The site on this target, the small subunit of exodeoxyribonuclease 7 from Oscillospiraceae, poses a problem of mixed chemistry. Its helices expose a long, largely nonpolar surface of leucines and tyrosines bordered by glutamates, so a binder must cover hydrocarbon while accommodating nearby charge. The starting design, an 86-residue minibinder, lays its first helix along this surface. All structures and binding changes described here are computed, and none is confirmed by measurement.

Target sequence: MPAKKKASFEEDLAQLEQTVARLEQGEMELDESLAAYAQAAKLLASCYSTLQKAQEKIEEVALGEDTNGL

Starting design: SEIKKLKKEINKGLAEILKLSLEILKLIKEIKKLYKEAKKNPAKAFKIHIKIYKKDIKVRKKRAKNLKVQRAVLKAEMALIAVLKS

Folding the sequences together gives this model.
Amino acid sequence: MPAKKKASFEEDLAQLEQTVARLEQGEMELDESLAAYAQAAKLLASCYSTLQKAQEKIEEVALGEDTNGL
Amino acid sequence: SEIKKLKKEINKGLAEILKLSLEILKLIKEIKKLYKEAKKNPAKAFKIHIKIYKKDIKVRKKRAKNLKVQRAVLKAEMALIAVLKS
């Protein structure tokens, strides 16, 4: 069971915070900064996808209880 | 130099874009958590939806600022290219 394979949302957040700190130091070459930004953008997209999947799961549970609570 | 100044401005702008994006992401996580709470607790749902509404306003304001910073970074990038070609 590859439990270590799945990067947690919190791990992605930590990486994003680290990337912001690196960029704020202002010591990176521009090419390095653009690459770090592109990687951070991929992490952001992954985090957003994780939140969307969690939202869909919650909606599935709610719909499975039907709409009689209207 | 002007080149060094523009590169620093771009780096600063990229950092601000990511900072705002991260803040937006955290707010969206909180909003989804509140939706889950509201479904589990119908008696408090109205008050929870007020909290969601207030956080959504914050998200919208941060998205607008993020777009503004993105435009400023683009302008600085274009200025840098022009200086490098001159």

Every replacement is made in the binder, and each design is built on and compared with the baseline, the best design up to that point.

The first design combines I17→Y and S21→F, at positions that touch target Y37 and L44, respectively. In simulations of the complex, this variant is predicted to bind far less favorably than the baseline. No reliable pose emerges. Two added aromatic rings may crowd the interface, but their effects cannot be separated.

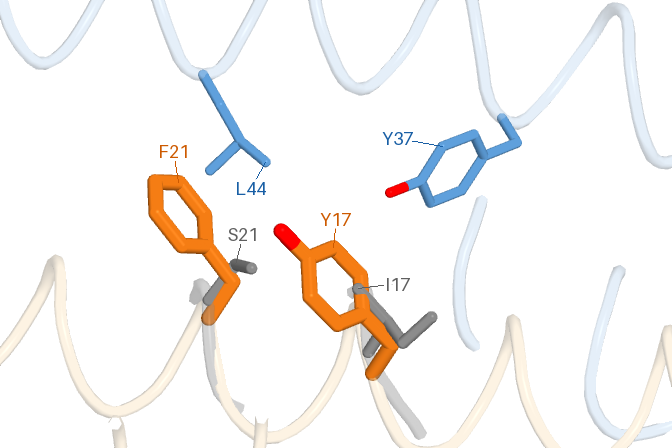
I17→Y and S21→F, overlaid on the baseline pose near target Y37 and L44, with old side chains gray, new ones orange and target residues blue. Each close-up shows one of several predicted models, with close polar atoms joined by dashes; the description keeps to bonds found in a majority of the models.

The next design makes the single replacement S21→I, again at the serine beside target L44. The predicted effect on binding is positive, and S21→I enters the baseline. Isoleucine reaches target Y37 and A40 as well as L44, and binder I24 also meets L44, although a few contacts elsewhere lapse. The larger nonpolar side chain probably covers surface that serine leaves open.

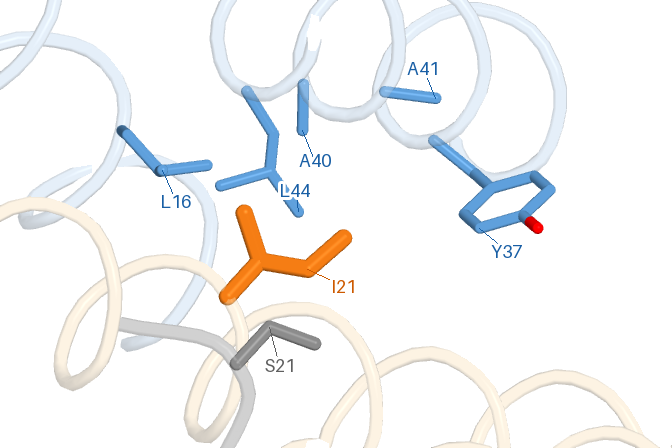
S21→I with target L16, Y37, A40, A41 and L44.

K26→I replaces a lysine that forms a salt bridge with target E17. With this change, the binder is predicted to grip the target far worse, and it has no dependable pose. Isoleucine cannot pair with a carboxylate, so the lost charge pairing is a likely cause.

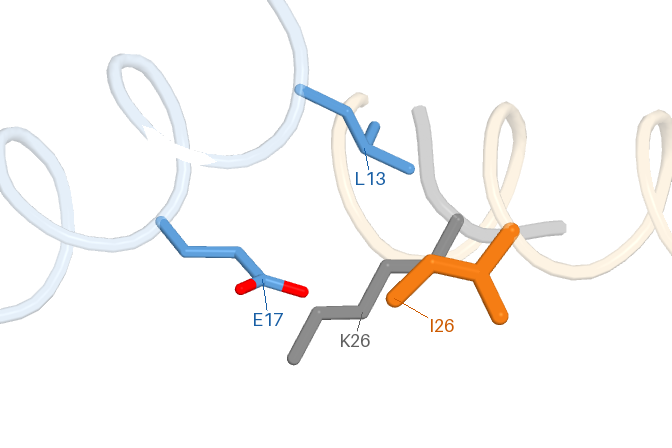
K26→I with target L13 and E17.

I28→Y alters a residue that rests against target C47, Y48 and L51. With tyrosine in place, the binder appears in the calculations to underperform the baseline by a wide margin. Its placement is uncertain, but a long, rigid ring may not fit where the compact isoleucine sits.

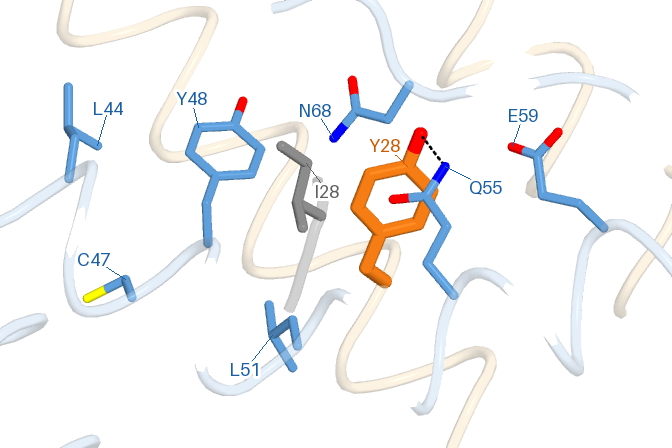
I28→Y with target residues including C47, Y48 and L51.

K7→E and I31→F are tested together. K7 only grazes target L30, and I31 lies against target L51. The variant is predicted to bind less favorably than the baseline. Both new residues contact the same partners, and binder Y35 gains target K57. However, binder L18 loses target L16, I28 loses target Y48, and K32 loses a hydrogen bond to target T50. The helix may shift, though neither replacement can be singled out.

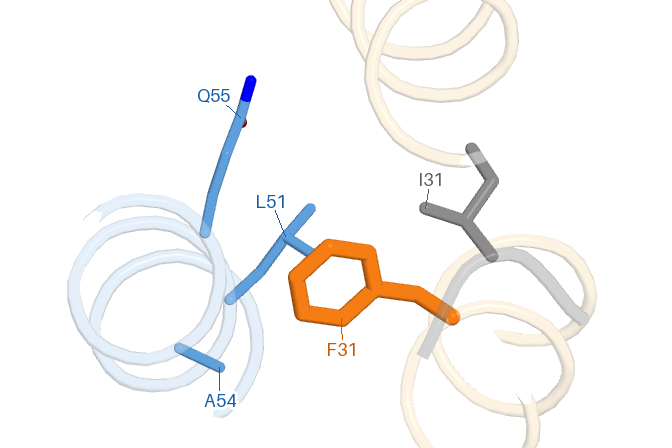
I31→F with target L51, A54 and Q55.

L22→N changes a leucine in contact with target L16 and E17. The computed effect on binding is strongly negative, and no credible pose is found. Asparagine is shorter, more polar and less suited to a helix, so it plausibly fails to supply leucine's nonpolar packing.

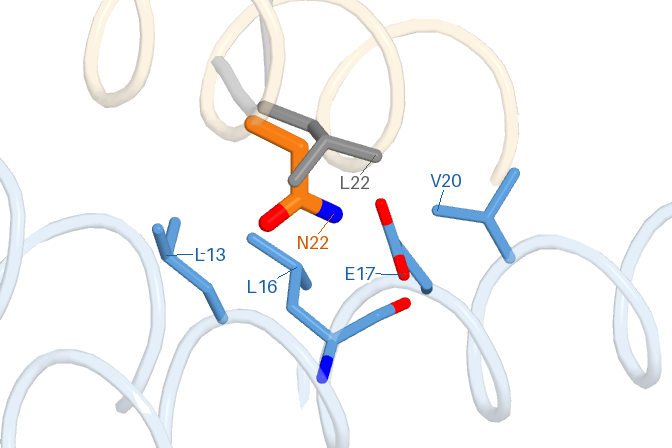
L22→N, overlaid on the baseline pose near target L13, L16, E17 and V20.

Another design pairs L14→S with L25→I. L14 touches target S33, L34 and Y37, while L25 nestles among target F9, L13, L43, L44 and C47. This binder is expected to grip the target much worse, and its position is unresolved. Serine removes hydrocarbon and isoleucine moves a branch toward the backbone, so either could disturb the fit.

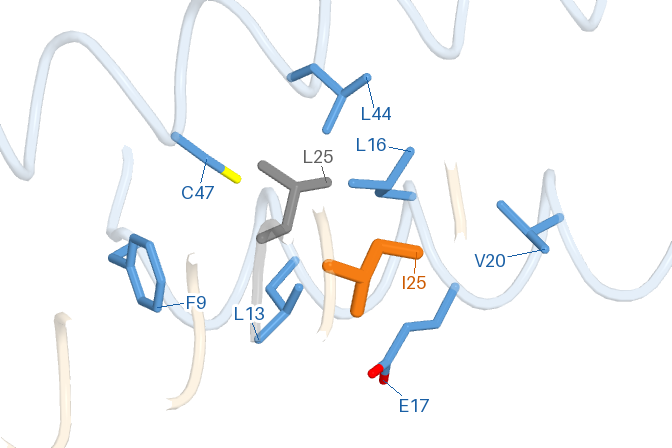
L25→I with target residues including F9, L13, L44 and C47.

L22→G is combined with K39→R. L22 lies against target L16 and E17, and K39 sits near the like charge of target K57. The modelled variant falls far short of the baseline and yields no trustworthy pose. Glycine removes the side chain and tends to destabilize helices, while arginine retains the possible repulsion. The asparagine result makes position 22 a suspect, without isolating it here.

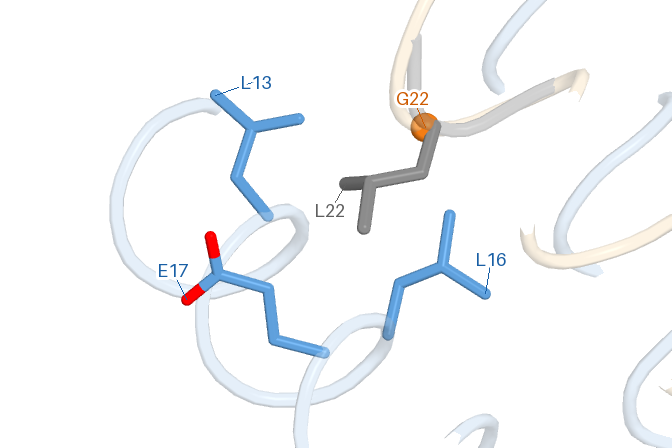
L22→G, overlaid on the baseline pose near target L13, L16 and E17.

K32→L replaces a lysine that touches target T50 and L51 and hydrogen-bonds to T50. In simulations, the variant is predicted to bind more favorably than the baseline, and K32→L is carried forward alongside S21→I. Leucine keeps both neighbors but gives up the hydrogen bond. Hydrocarbon beside L51 may be worth more than a polar bond that requires partly desolvating a charge.

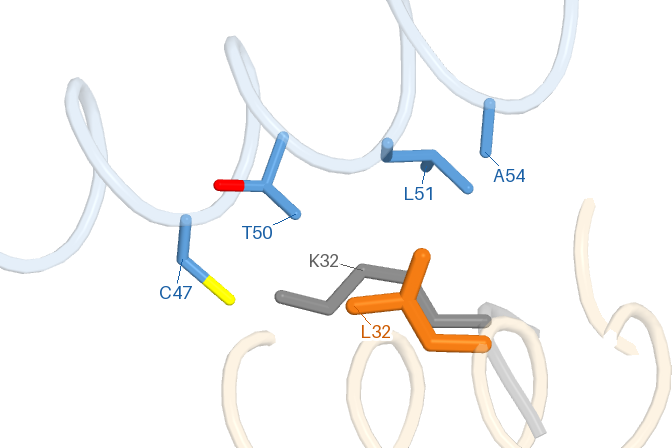
K32→L with target C47, T50, L51 and A54.

Y35→Q changes a tyrosine that, in this baseline, spans target L51, Q55 and I58. The predicted effect is negative and large. Glutamine keeps I58 and forms a hydrogen bond to Q55, but no longer reaches L51. The new bond apparently does not make up for the ring's broad packing surface.

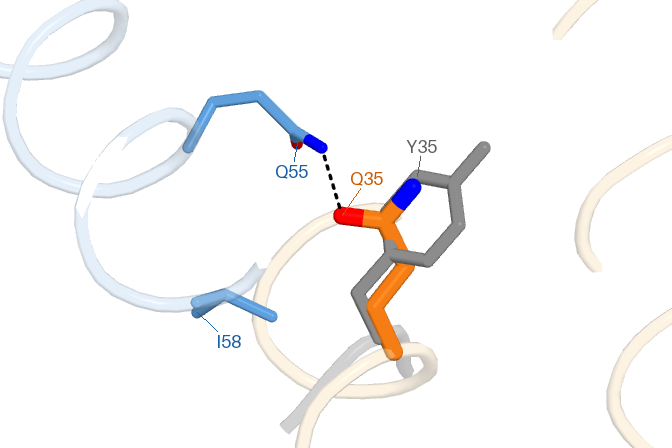
Y35→Q with target Q55 and I58, the baseline binder overlaid on the new pose.

E77→W lies in the binder's second helix, where the glutamate brushes target L34. With tryptophan, the binder is predicted to hold the target far less well. The new ring makes fuller contact with L34, so the contacts do not explain the loss.

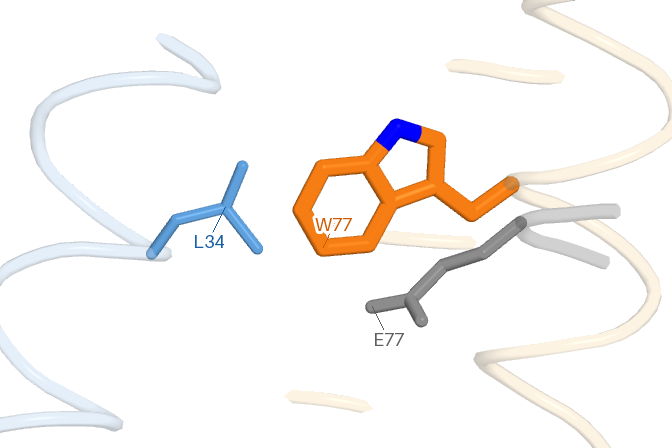
E77→W with target L34.

N11→I and I21→E are introduced together. N11 touches target L23 and L30 and hydrogen-bonds to target S33 and the backbone of M28, while I21 contacts target Y37, A40 and L44. With both in place, the binder is predicted to outbind the baseline, and the pair is retained with K32→L.

I11 trades the hydrogen bonds for packing against L23, L30 and S33. E21 lies along L44 and target Y48 and hydrogen-bonds to Y48. Elsewhere, binder L18, L25 and L32 gain target A40, Y48 and Q55, respectively, while binder L14 loses S33 and L34 and binder I24 loses L44. Isoleucine plausibly suits the leucine-rich patch, and glutamate offers both a short carbon chain and a partner for the tyrosine hydroxyl. Neither can be credited alone.

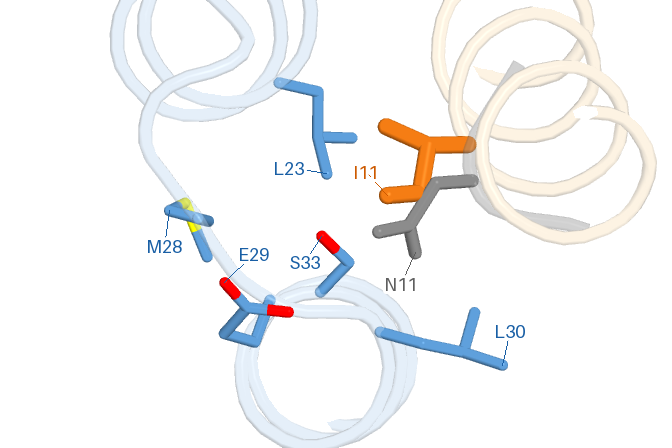
N11→I with target L23, M28, E29, L30 and S33.

L14→T shortens a residue whose partner is now target Y37. The variant is expected to bind less favorably than the baseline. Threonine still touches Y37 and binder L18 gains target L44, but binder I11 loses target L23 and binder I24 loses target Y48. A smaller, more polar side chain may support the helix less well against the ring.

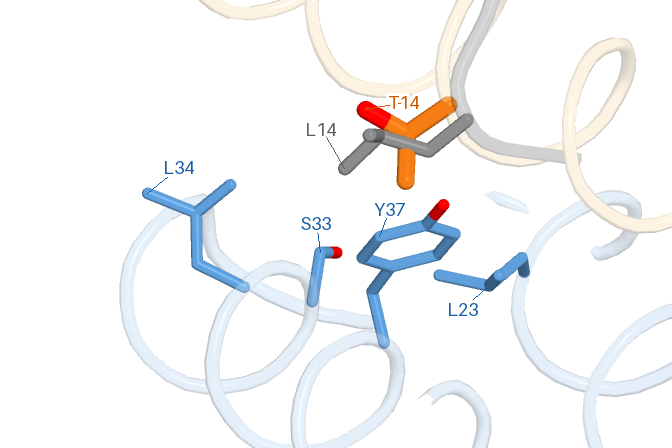
L14→T with target L23, S33, L34 and Y37.

L14→K is paired with E21→L. L14 rests on target Y37, and E21 contacts target L44 and Y48, hydrogen-bonding to the latter. The computed effect is negative. K14 reaches target L34 and Y37, and L21 keeps L44. Y48 now hydrogen-bonds to the binder backbone at positions 21 and 25, and binder L25 and K29 gain target L51. Despite these additions, placing a charge beside L34 or removing the glutamate's hydrogen bond may be costly.

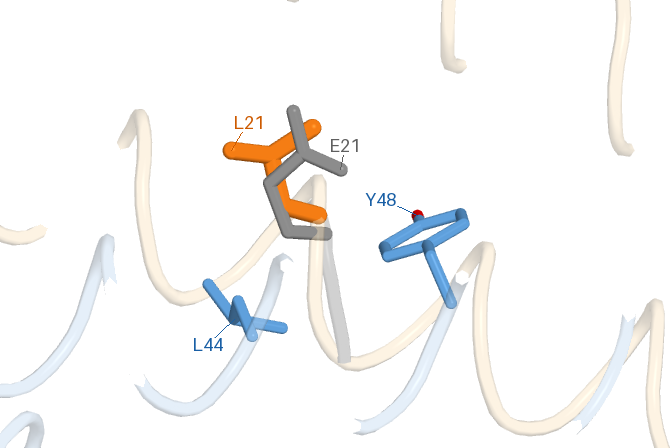
E21→L with target L44 and Y48.

E21→A and L25→R alter the glutamate bonded to target Y48 and the leucine surrounded by target F9, L13, C47 and Y48. This binder is expected to grip the target far worse. A21 retains only target L44 and R25 only C47, while binder L14 gains target L34 and binder K36 loses target I58. Lost packing and a charge in a nonpolar pocket are likely liabilities, although the two replacements remain confounded.

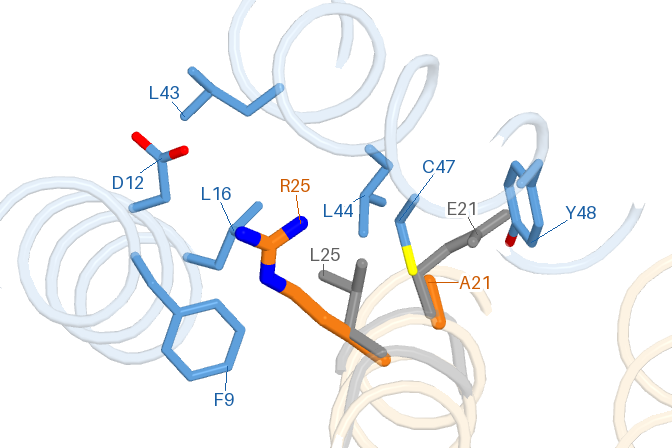
E21→A and L25→R with target residues including F9, L44, C47 and Y48, the baseline binder overlaid on the new pose.

L22→K replaces a leucine that now touches target L13, L16 and E17. In the model, the variant appears to trail the baseline by a wide margin. K22 forms a salt bridge with E17 but leaves both target leucines. Binder K26 loses its own bridge to E17, and binder I24 loses target Y48. The lysine thus seems to sacrifice nonpolar packing merely to take over an existing charge pair.

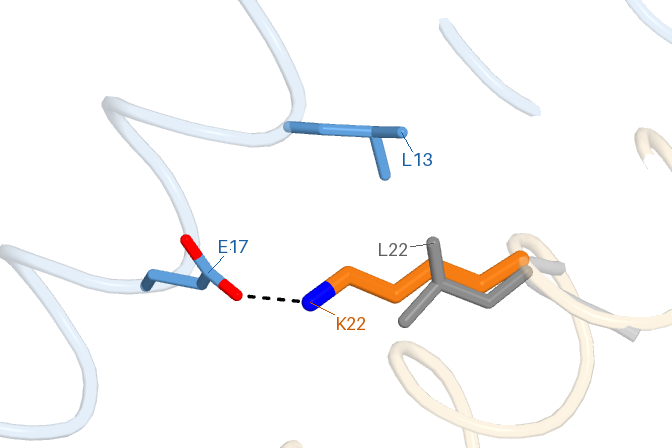
L22→K with target L13 and E17, the baseline binder overlaid on the new pose.

The best design overall carries N11→I, S21→E (reached by way of isoleucine) and K32→L. It is predicted to bind far better than the starting design, and its interface is modelled with confidence.

Final design: SEIKKLKKEIIKGLAEILKLELEILKLIKEILKLYKEAKKNPAKAFKIHIKIYKKDIKVRKKRAKNLKVQRAVLKAEMALIAVLKS

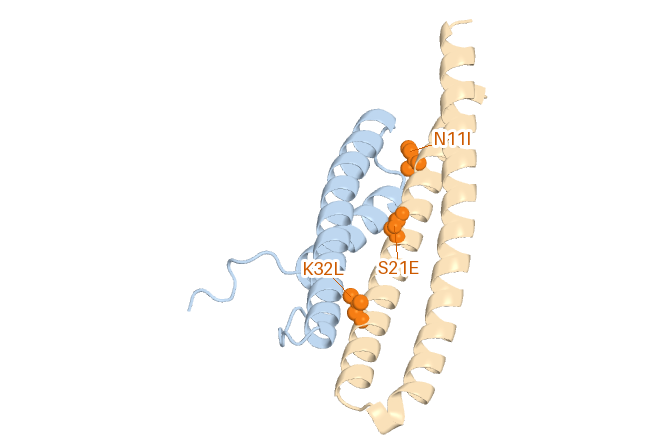
The whole final complex, with the target pale blue, the binder pale orange and side chains that differ from the start as orange spheres.

For this target, the predictions favor a continuous aliphatic face on the binder's first helix. Binder I11 covers target L23 and L30, L14, I17 and L18 gather around target Y37, and L22 covers target L13 and L16. Farther along, binder L25 sits among target F9, L13, C47 and Y48, and I28 and L32 meet target L51. Position 21 does better with isoleucine than serine, and with glutamate bonded to target Y48 when I11 accompanies it. Tyrosine is preferred to glutamine at position 35, although it is not among the final contacts. Along the edge, binder K19, K26 and K29 pair with target E24, E17 and E10, respectively, with only K26 tested directly.

The predictions argue against removing that lysine, placing small, polar or charged residues at positions 14 and 22, or adding large rings at 28 and 77. Arginine at 25 and aromatics at 17, 21 and 31 are also suspect, but appear only in paired replacements. At this site, a new hydrogen bond or salt bridge is unlikely to compensate for lost nonpolar packing.